Nanobody variants against an AAA+ ATPase domain-containing protein from Bacilli

Target, the AAA+ ATPase domain-containing protein: MEYIFLSGIHGVGKSTLVTKLRKEIEIKSFSVSDLIRRAGNNINTTAKNVSGISRNQELWKNELNKIEQDGCILLLDGHFCLLDSNSNITMLPFSTFEGTNMLKIILMQNKPQVIRERLLKRDNNEYSIELLEEFQNSEIRQTIKYSEQRNIELFIYDETEPFQELINFVRS

Starting nanobody, numbered sequentially along the chain: QLQLVESGGGLVQAGGSLRLSCTASGSAKLMGWFRQGPGKEREFVAYILLSLGNTYYADSVKGRFTISRDNAKNTLYLQMNSLKSEDTAVYYCAARSSSSGGRPVWGKGTRVTVSS

The predicted pose of the binder on its target:
């Protein structure tokens, strides 16, 4: 199952971006946690829990392969890094994505101030700018590293990028 | 079409310093350096993400190499200090832009030889 991976930390604006993309392109979009839930795993804890990451990684891959594309582009919302309850940043091993067919990567980035504001509104959590900078830098670094190691096309998107260029990338 | 021209390579003694330059003919979002040593695969050296200014270095060069950019000259630099024989390679500049379609555009490379 071919898919486009949408990378970026929480609060960067991925769901808004998916909504904009759907206005122009026929897309089916899922997160890794959505796929784990479809597998019938008990979702009392999310896949974002660092202690449960390795146990859940094969479950979502099986669900990914069951999706009927119906001519749609498949977009998978995910990340390469996690932030645990102690504010520690953990890198997912790149083997997490082995056995999948990641066609392209969209890396969404934003100013840490914007991310902080979104997270405060959505989750009523106040994160330091410094932590969000570090978290986003880690995600960006891992995304670029993965793209280079696997020779996967990478488009870096933020609010200053013309949206038509992203559309062109997705359709190419 | 984005084009990249490297310069600054040469022969230098171990422990010495060298500065590489890469001039771009257009704008880019991400610029970086890669290298290929004799009989080795091309390996990552350093990136700079121009929109946020983030830099990232391979472990083997961290603390010795510094990547920077002069926006006015549209030029990327790699300052290489404390050079070792293992740093001997052809160094390539790479860039990504919207017009490059998600793939890096590569320069022709500049050779660095570190003598012991």
């Amino acid at each position: 199952m071919e898919y486009i991976f949408l990378s970026g930390i929480h609060g960067v604006g991925k769901s808004t971006l998916v909504t904009k993309l759907r206005k122009e392109i026929e897309i089916k979009s899922f997160s890794v946690s959505d796929l784990i839930r479809r597998a019938g795993n008990n979702i009392n804890t999310t896949a974002k829990n660092v202690s449960g990451i390795s146990r859940n990684q094969e479950l979502w891959k099986n669900e990914l392969n069951k999706i009927e594309q119906d001519g749609c582009i498949l977009l998978l919302d995910g990340h390469f890094c996690l932030l645990d309850s102690n504010s520690n940043i953990t890198m997912l091993p790149f083997s997490t994505f082995e056995g999948t067919n990641m066609l392209k990567i969209i890396l969404m980035q934003n100013k840490p101030q914007v991310i902080r504001e979104r997270l405060l509104k959505r989750d009523n959590n106040e994160y330091s700018i410094e932590l969000l900078e570090e978290f986003q830098n880690s995600e960006i670094r891992q995304t670029i590293k993965y793209s280079e190691q696997r020779n996967i096309e990478l488009f870096i998107y933020d609010e200053t990028e013309p949206f038509q260029e992203l559309i062109n990338f997705v359709r190419s | 079409q984005l084009q990249l021209v490297e310069s600054g390579g040469g022969l230098v003694q171990a422990g010495g310093s060298l500065r590489l330059s890469c001039t771009a003919s257009g704008s880019a979002k991400l610029m970086g350096w890669f290298r290929q040593g004799p009989g080795k695969e091309r390996e990552f050296v350093a990136y700079i993400l121009l929109s946020l200014g983030n830099t990232y270095y391979a472990d083997s060069v961290k603390g010795r190499f510094t990547i920077s950019r002069d926006n006015a000259k549209n030029t990327l630099y790699l300052q290489m200090n404390s050079l070792k024989s293992e740093d001997t390679a052809v160094y390539y500049c790479a860039a990504r832009s919207s017009s490059s379609g998600g793939r890096p555009v590569w320069g022709k490379g500049t050779r660095v030889t570190v003598s012991s």

All structures and binding effects were predicted computationally, and none was measured.

The first variant combined Y47I, L52G and G101K, and its predicted binding appeared greatly diminished. Binder Tyr47 and Leu52 had rested against target Ile144 and Gln109, respectively, while Gly101 had grazed target Glu153 and Phe169. The variant could not be placed reliably on the target. Lost packing may have contributed, but no single mutation could be blamed.

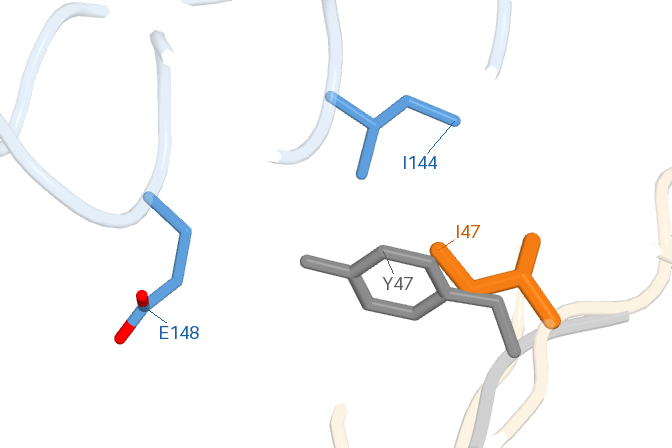
Y47I near target Ile144 and Glu148, with the old side chain gray, the new one orange and target residues blue. Dashes in these pictures mark polar contacts in a single prediction; only those that persist from model to model count as bonds in the text.

P104L moved predicted binding downward. The proline had only brushed target Glu148, and the leucine found no stable partner. The binder shifted, losing contacts from its Lys29 to target Ile156 and Asp158. Proline's rigidity may have helped hold the loop in position.

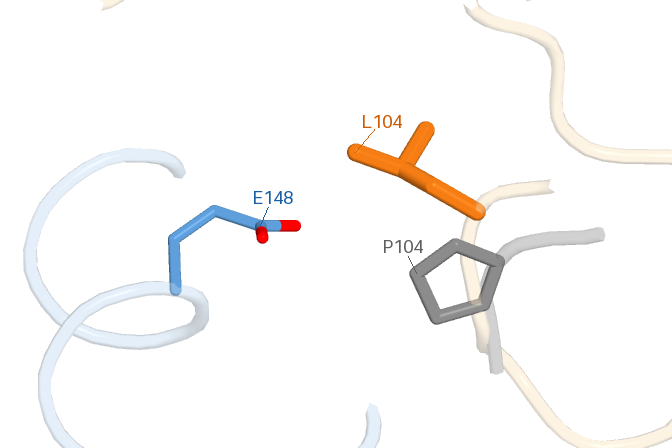
P104L beside target Glu148.

With R96N, binding was expected to be poorer. Binder Arg96 had formed a salt bridge with target Glu148, hydrogen-bonded to Ser147 and leaned on Leu154. The shorter, neutral asparagine made only a hydrogen bond to the target's Leu154 backbone, apparently too little compensation.

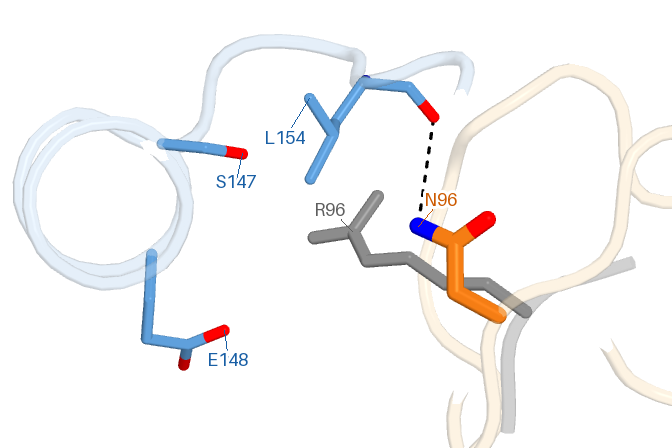
R96N with target Ser147, Glu148 and Leu154.

In the presence of L30W, predicted binding appeared sharply diminished. Binder Leu30 had sat against the hydrophobic target residues Ile144 and Ile156. Tryptophan gave no dependable binding arrangement, suggesting that its large ring did not fit there.

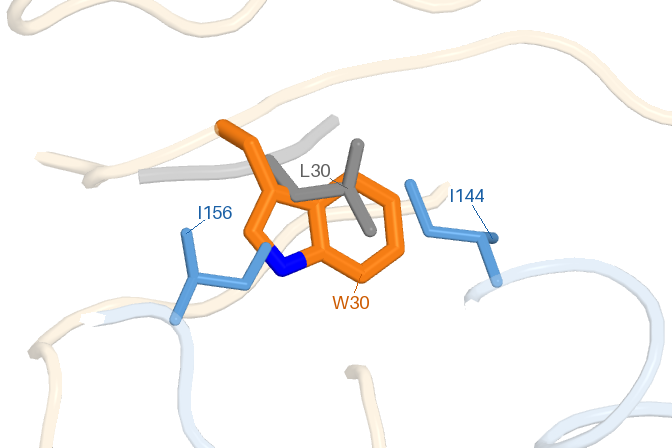
L30W with target Ile144 and Ile156.

For L49N, the direction of predicted binding was upward. Binder Leu49 had contacted target Ile140 and Ile156, whereas asparagine hydrogen-bonded to target Gln109, which lost its bond to binder Ser51. Binder Lys29 also gained packing against target Glu161. Pairing two amides may have suited this edge of the hydrophobic patch better. This variant became the parent sequence.

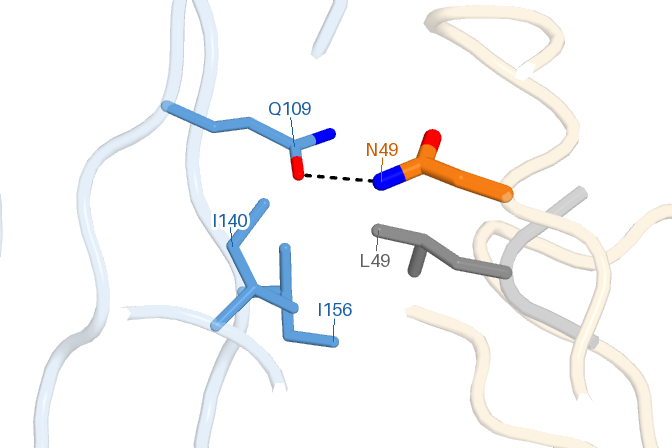
L49N with target Gln109, Ile140 and Ile156.

When P104L was made in the new parent sequence, binding was expected to be far poorer. Proline had no consistent contact here, and leucine only skimmed target Leu154. The binder again moved, and its Lys29 lost target Ile156, Asp158 and Thr160, which probably outweighed the contacts gained elsewhere.

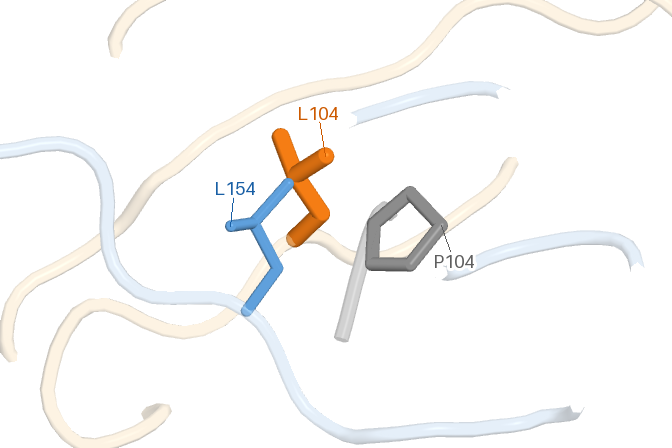
P104L beside target Leu154.

With R96Y present, predicted binding appeared essentially unaffected. Tyrosine replaced the salt bridge to target Glu148 with a hydrogen bond and extended its packing from Leu154 to Ile144 and Ile156. Binder Arg42 picked up a salt bridge to target Glu148, so gains and losses may have balanced. The parent sequence was retained.

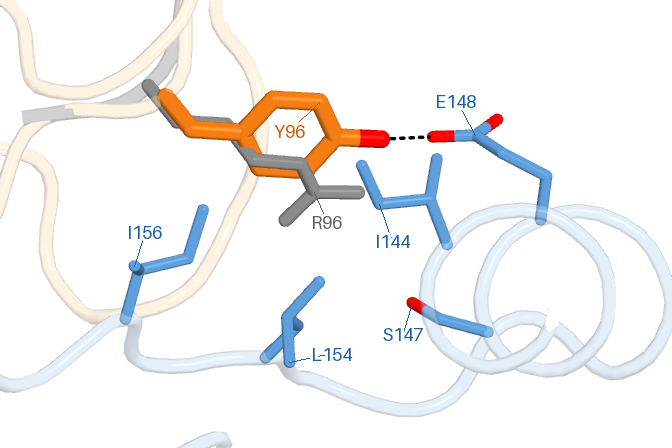
R96Y among target Ile144, Ser147, Glu148, Leu154 and Ile156.

G102Y sent predicted binding steeply downward. Tyrosine kept glycine's backbone hydrogen bond with target Leu154 and added packing against Glu153, Phe155 and Phe169. However, the binder was displaced, and its Lys29 lost target Ile156, Asp158 and Thr160. In this background, accommodating the ring seemed to cost more than it returned.

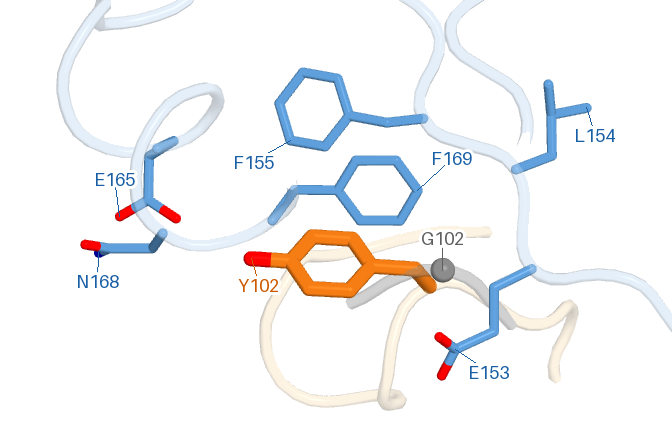
G102Y with target Glu153, Leu154, Phe155 and Phe169.

With N54R, binding was expected to be comparable. Binder residue 54 exchanged contact with target Asn137 for a salt bridge to Glu133. Surface charge pairs often add little because water competes for both partners, which may have applied here. The mutation was not kept.

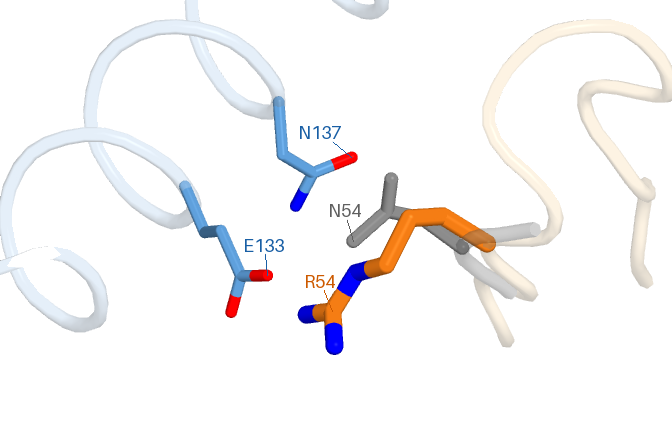
N54R with target Glu133 and Asn137.

In the presence of R96Y, G102F and P104L together, predicted binding appeared enhanced. Binder Tyr96 gave up arginine's salt bridge to target Glu148, but lay against Leu154 and Ile156 and hydrogen-bonded to their backbones. Binder Phe102 kept the backbone bond to target Leu154 and added contacts with Glu153, Phe155 and Phe169, a largely aromatic surface suited to its ring. Unlike the proline, binder Leu104 met target Ile144 and Glu148, bonding to the latter through its backbone. Binder Arg103 now supplied a salt bridge to that glutamate.

Separately, R96Y had been neutral and P104L unfavorable, so the mutations may have depended on one another. G102F was never tried alone, and its share remained unknown. All three joined L49N in the parent sequence.

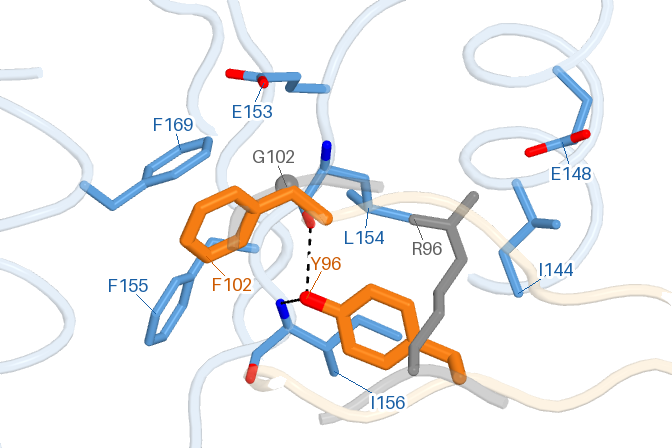
R96Y and G102F with target Ile144, Glu148, Glu153 to Ile156, and Phe169.

T55I, S98P and S99R together moved predicted binding in neither direction. Binder residue 55 had no lasting contact before or after. Pro98 lost serine's hydrogen bond to target Glu161 and settled against Phe155, while binder Arg99, previously an unengaged serine, formed a salt bridge with target Glu161. The exchange appeared even, and none was carried forward.

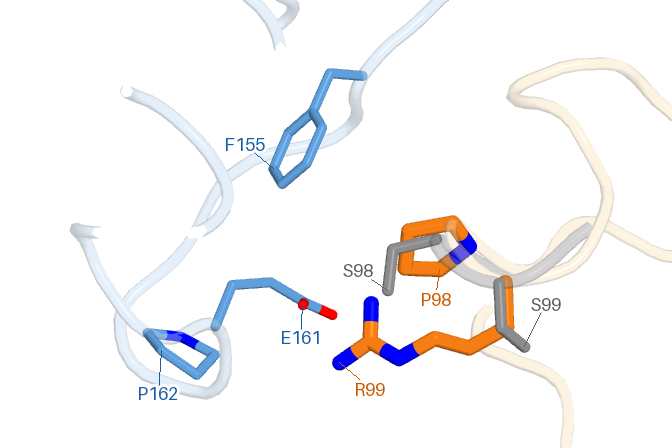
S98P and S99R with target Phe155, Glu161 and Pro162.

With S98P alone, binding was expected to be similar to that of the parent sequence. The hydrogen bond to target Glu161 dwindled to a light touch, and binder Phe102 gained packing against target Leu154. That bond therefore seemed dispensable, although Ser98 was retained.

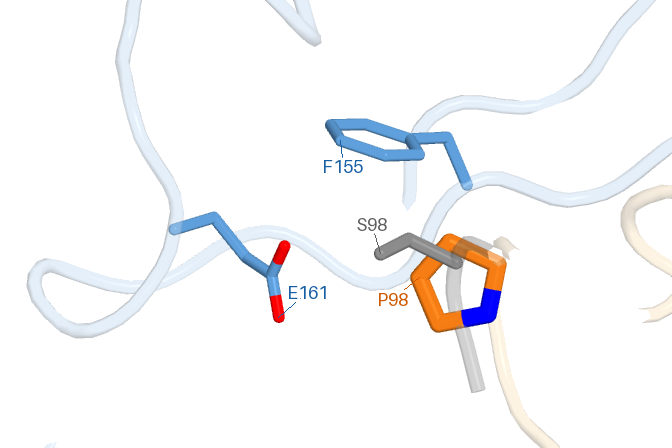
S98P with target Phe155 and Glu161.

In the presence of N49L, F102P and R103K, predicted binding appeared diminished. Binder Leu49 touched target Gln109 without hydrogen-bonding to it. Binder Pro102, lacking both an aromatic ring and a backbone NH, lost the packing around target Phe155 and the bond to Leu154, contacting Ser147, Asn151 and Ile152 instead. Binder Lys103 scarcely reached target Glu148 and Asn151, which arginine had engaged. The binder also shifted, and these effects could not be separated.

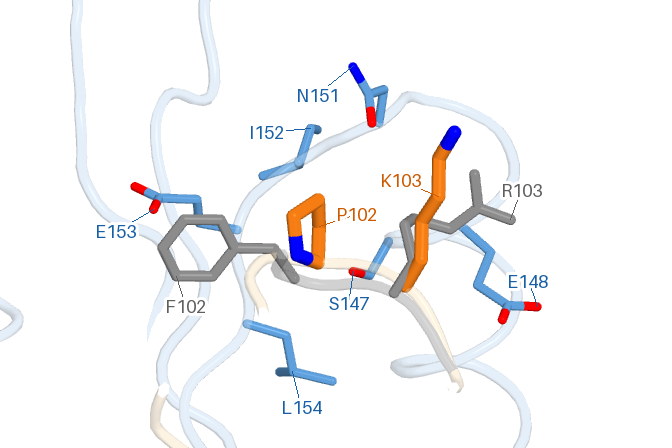
F102P and R103K near target Ser147, Glu148 and Asn151 to Leu154, with the old binder overlaid on the new pose.

For L30I, G101Y and L104N, the predicted direction was strongly downward. Binder Ile30 kept target Ile156 and added Ile144, while Tyr101 lost glycine's faint contact with target Glu153. Binder Asn104 traded leucine's packing against target Ile144 and Glu148 for hydrogen bonds to Ser147 and the Ile152 and Leu154 backbones. The binder repositioned, and its Tyr96 lost its bonds to the target backbone. Asparagine may have competed for that strand, though it was not tested alone.

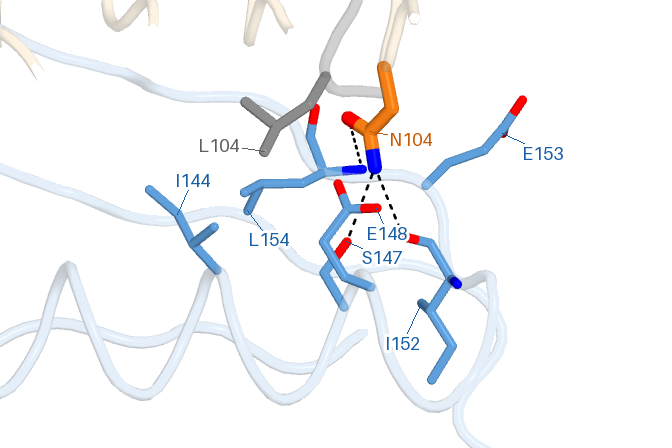
L104N with target Ile144, Ser147, Glu148 and Ile152 to Leu154.

With Y47F, binding was expected to be comparable. Removing the hydroxyl cost a hydrogen bond to target Asn137, but the ring stayed against Arg141 and also contacted Asn137 and Ile140. The hydroxyl thus seemed optional. The parent sequence kept Tyr47.

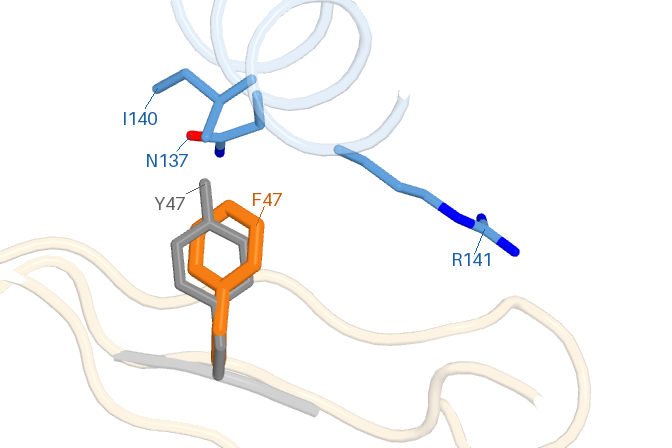
Y47F with target Asn137, Ile140 and Arg141.

In the presence of L30Y, N49T and L52K, predicted binding appeared greatly diminished. Binder Tyr30 still reached target Ile156, but Thr49 lost the hydrogen bond to target Gln109. Binder Lys52 lay against target Thr160, away from leucine's site on Gln109, Asn110 and Lys111. The binder moved, and its Lys29 lost target Ile156, Asp158 and Thr160. Any of the mutations could have driven the displacement.

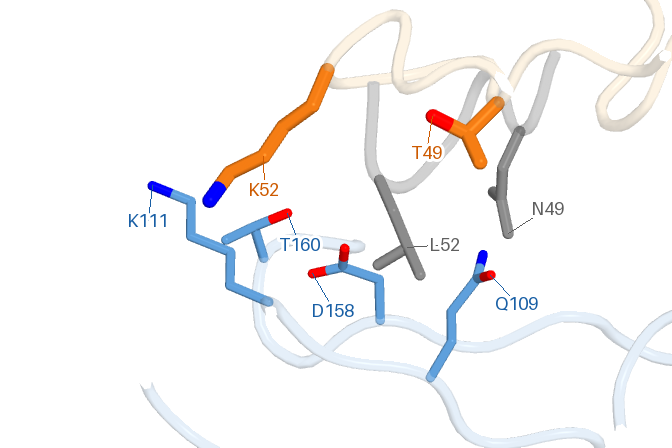
L52K and N49T near target Gln109, Lys111, Asp158 and Thr160, with the old binder overlaid on the new pose.

The best design overall carried L49N, R96Y, G102F and P104L. Its interface was modelled confidently, and its predicted binding was far better than that of the starting nanobody.

Final sequence: QLQLVESGGGLVQAGGSLRLSCTASGSAKLMGWFRQGPGKEREFVAYINLSLGNTYYADSVKGRFTISRDNAKNTLYLQMNSLKSEDTAVYYCAAYSSSSGFRLVWGKGTRVTVSS

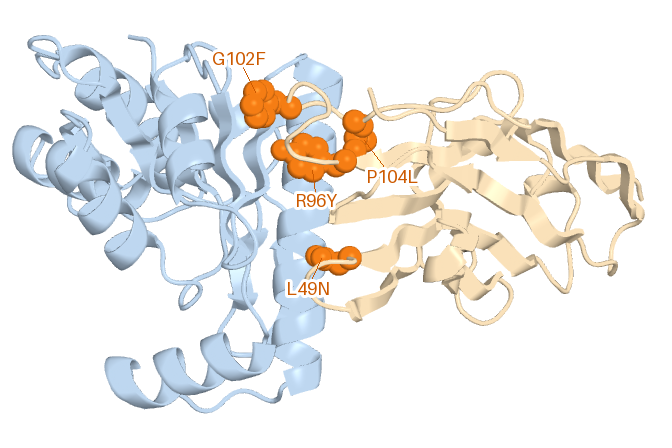
The final complex, with the target pale blue, the binder pale orange and the mutated side chains as orange spheres.

The predictions favored a binder that engaged the target strand from Glu153 to Ile156 through both backbone hydrogen bonds and packing. The preferred binder residues, taken as a set, were tyrosine at 96, phenylalanine at 102 and leucine at 104, with Arg103 pairing with target Glu148. Elsewhere on the binder, they favored a positive Lys29 beside target Asp158 and Glu161, a medium-sized aliphatic residue at 30, an amide at 49 facing target Gln109, leucine at 52 and an aromatic ring at 47.

Binder positions 54, 55, 98 and 99 tolerated the substitutions tried without predicted benefit. The predictions disfavored tryptophan at 30, asparagine at 96, and G102Y or P104L introduced alone. New local contacts generally did not help when the binder shifted and its Lys29 lost target Asp158.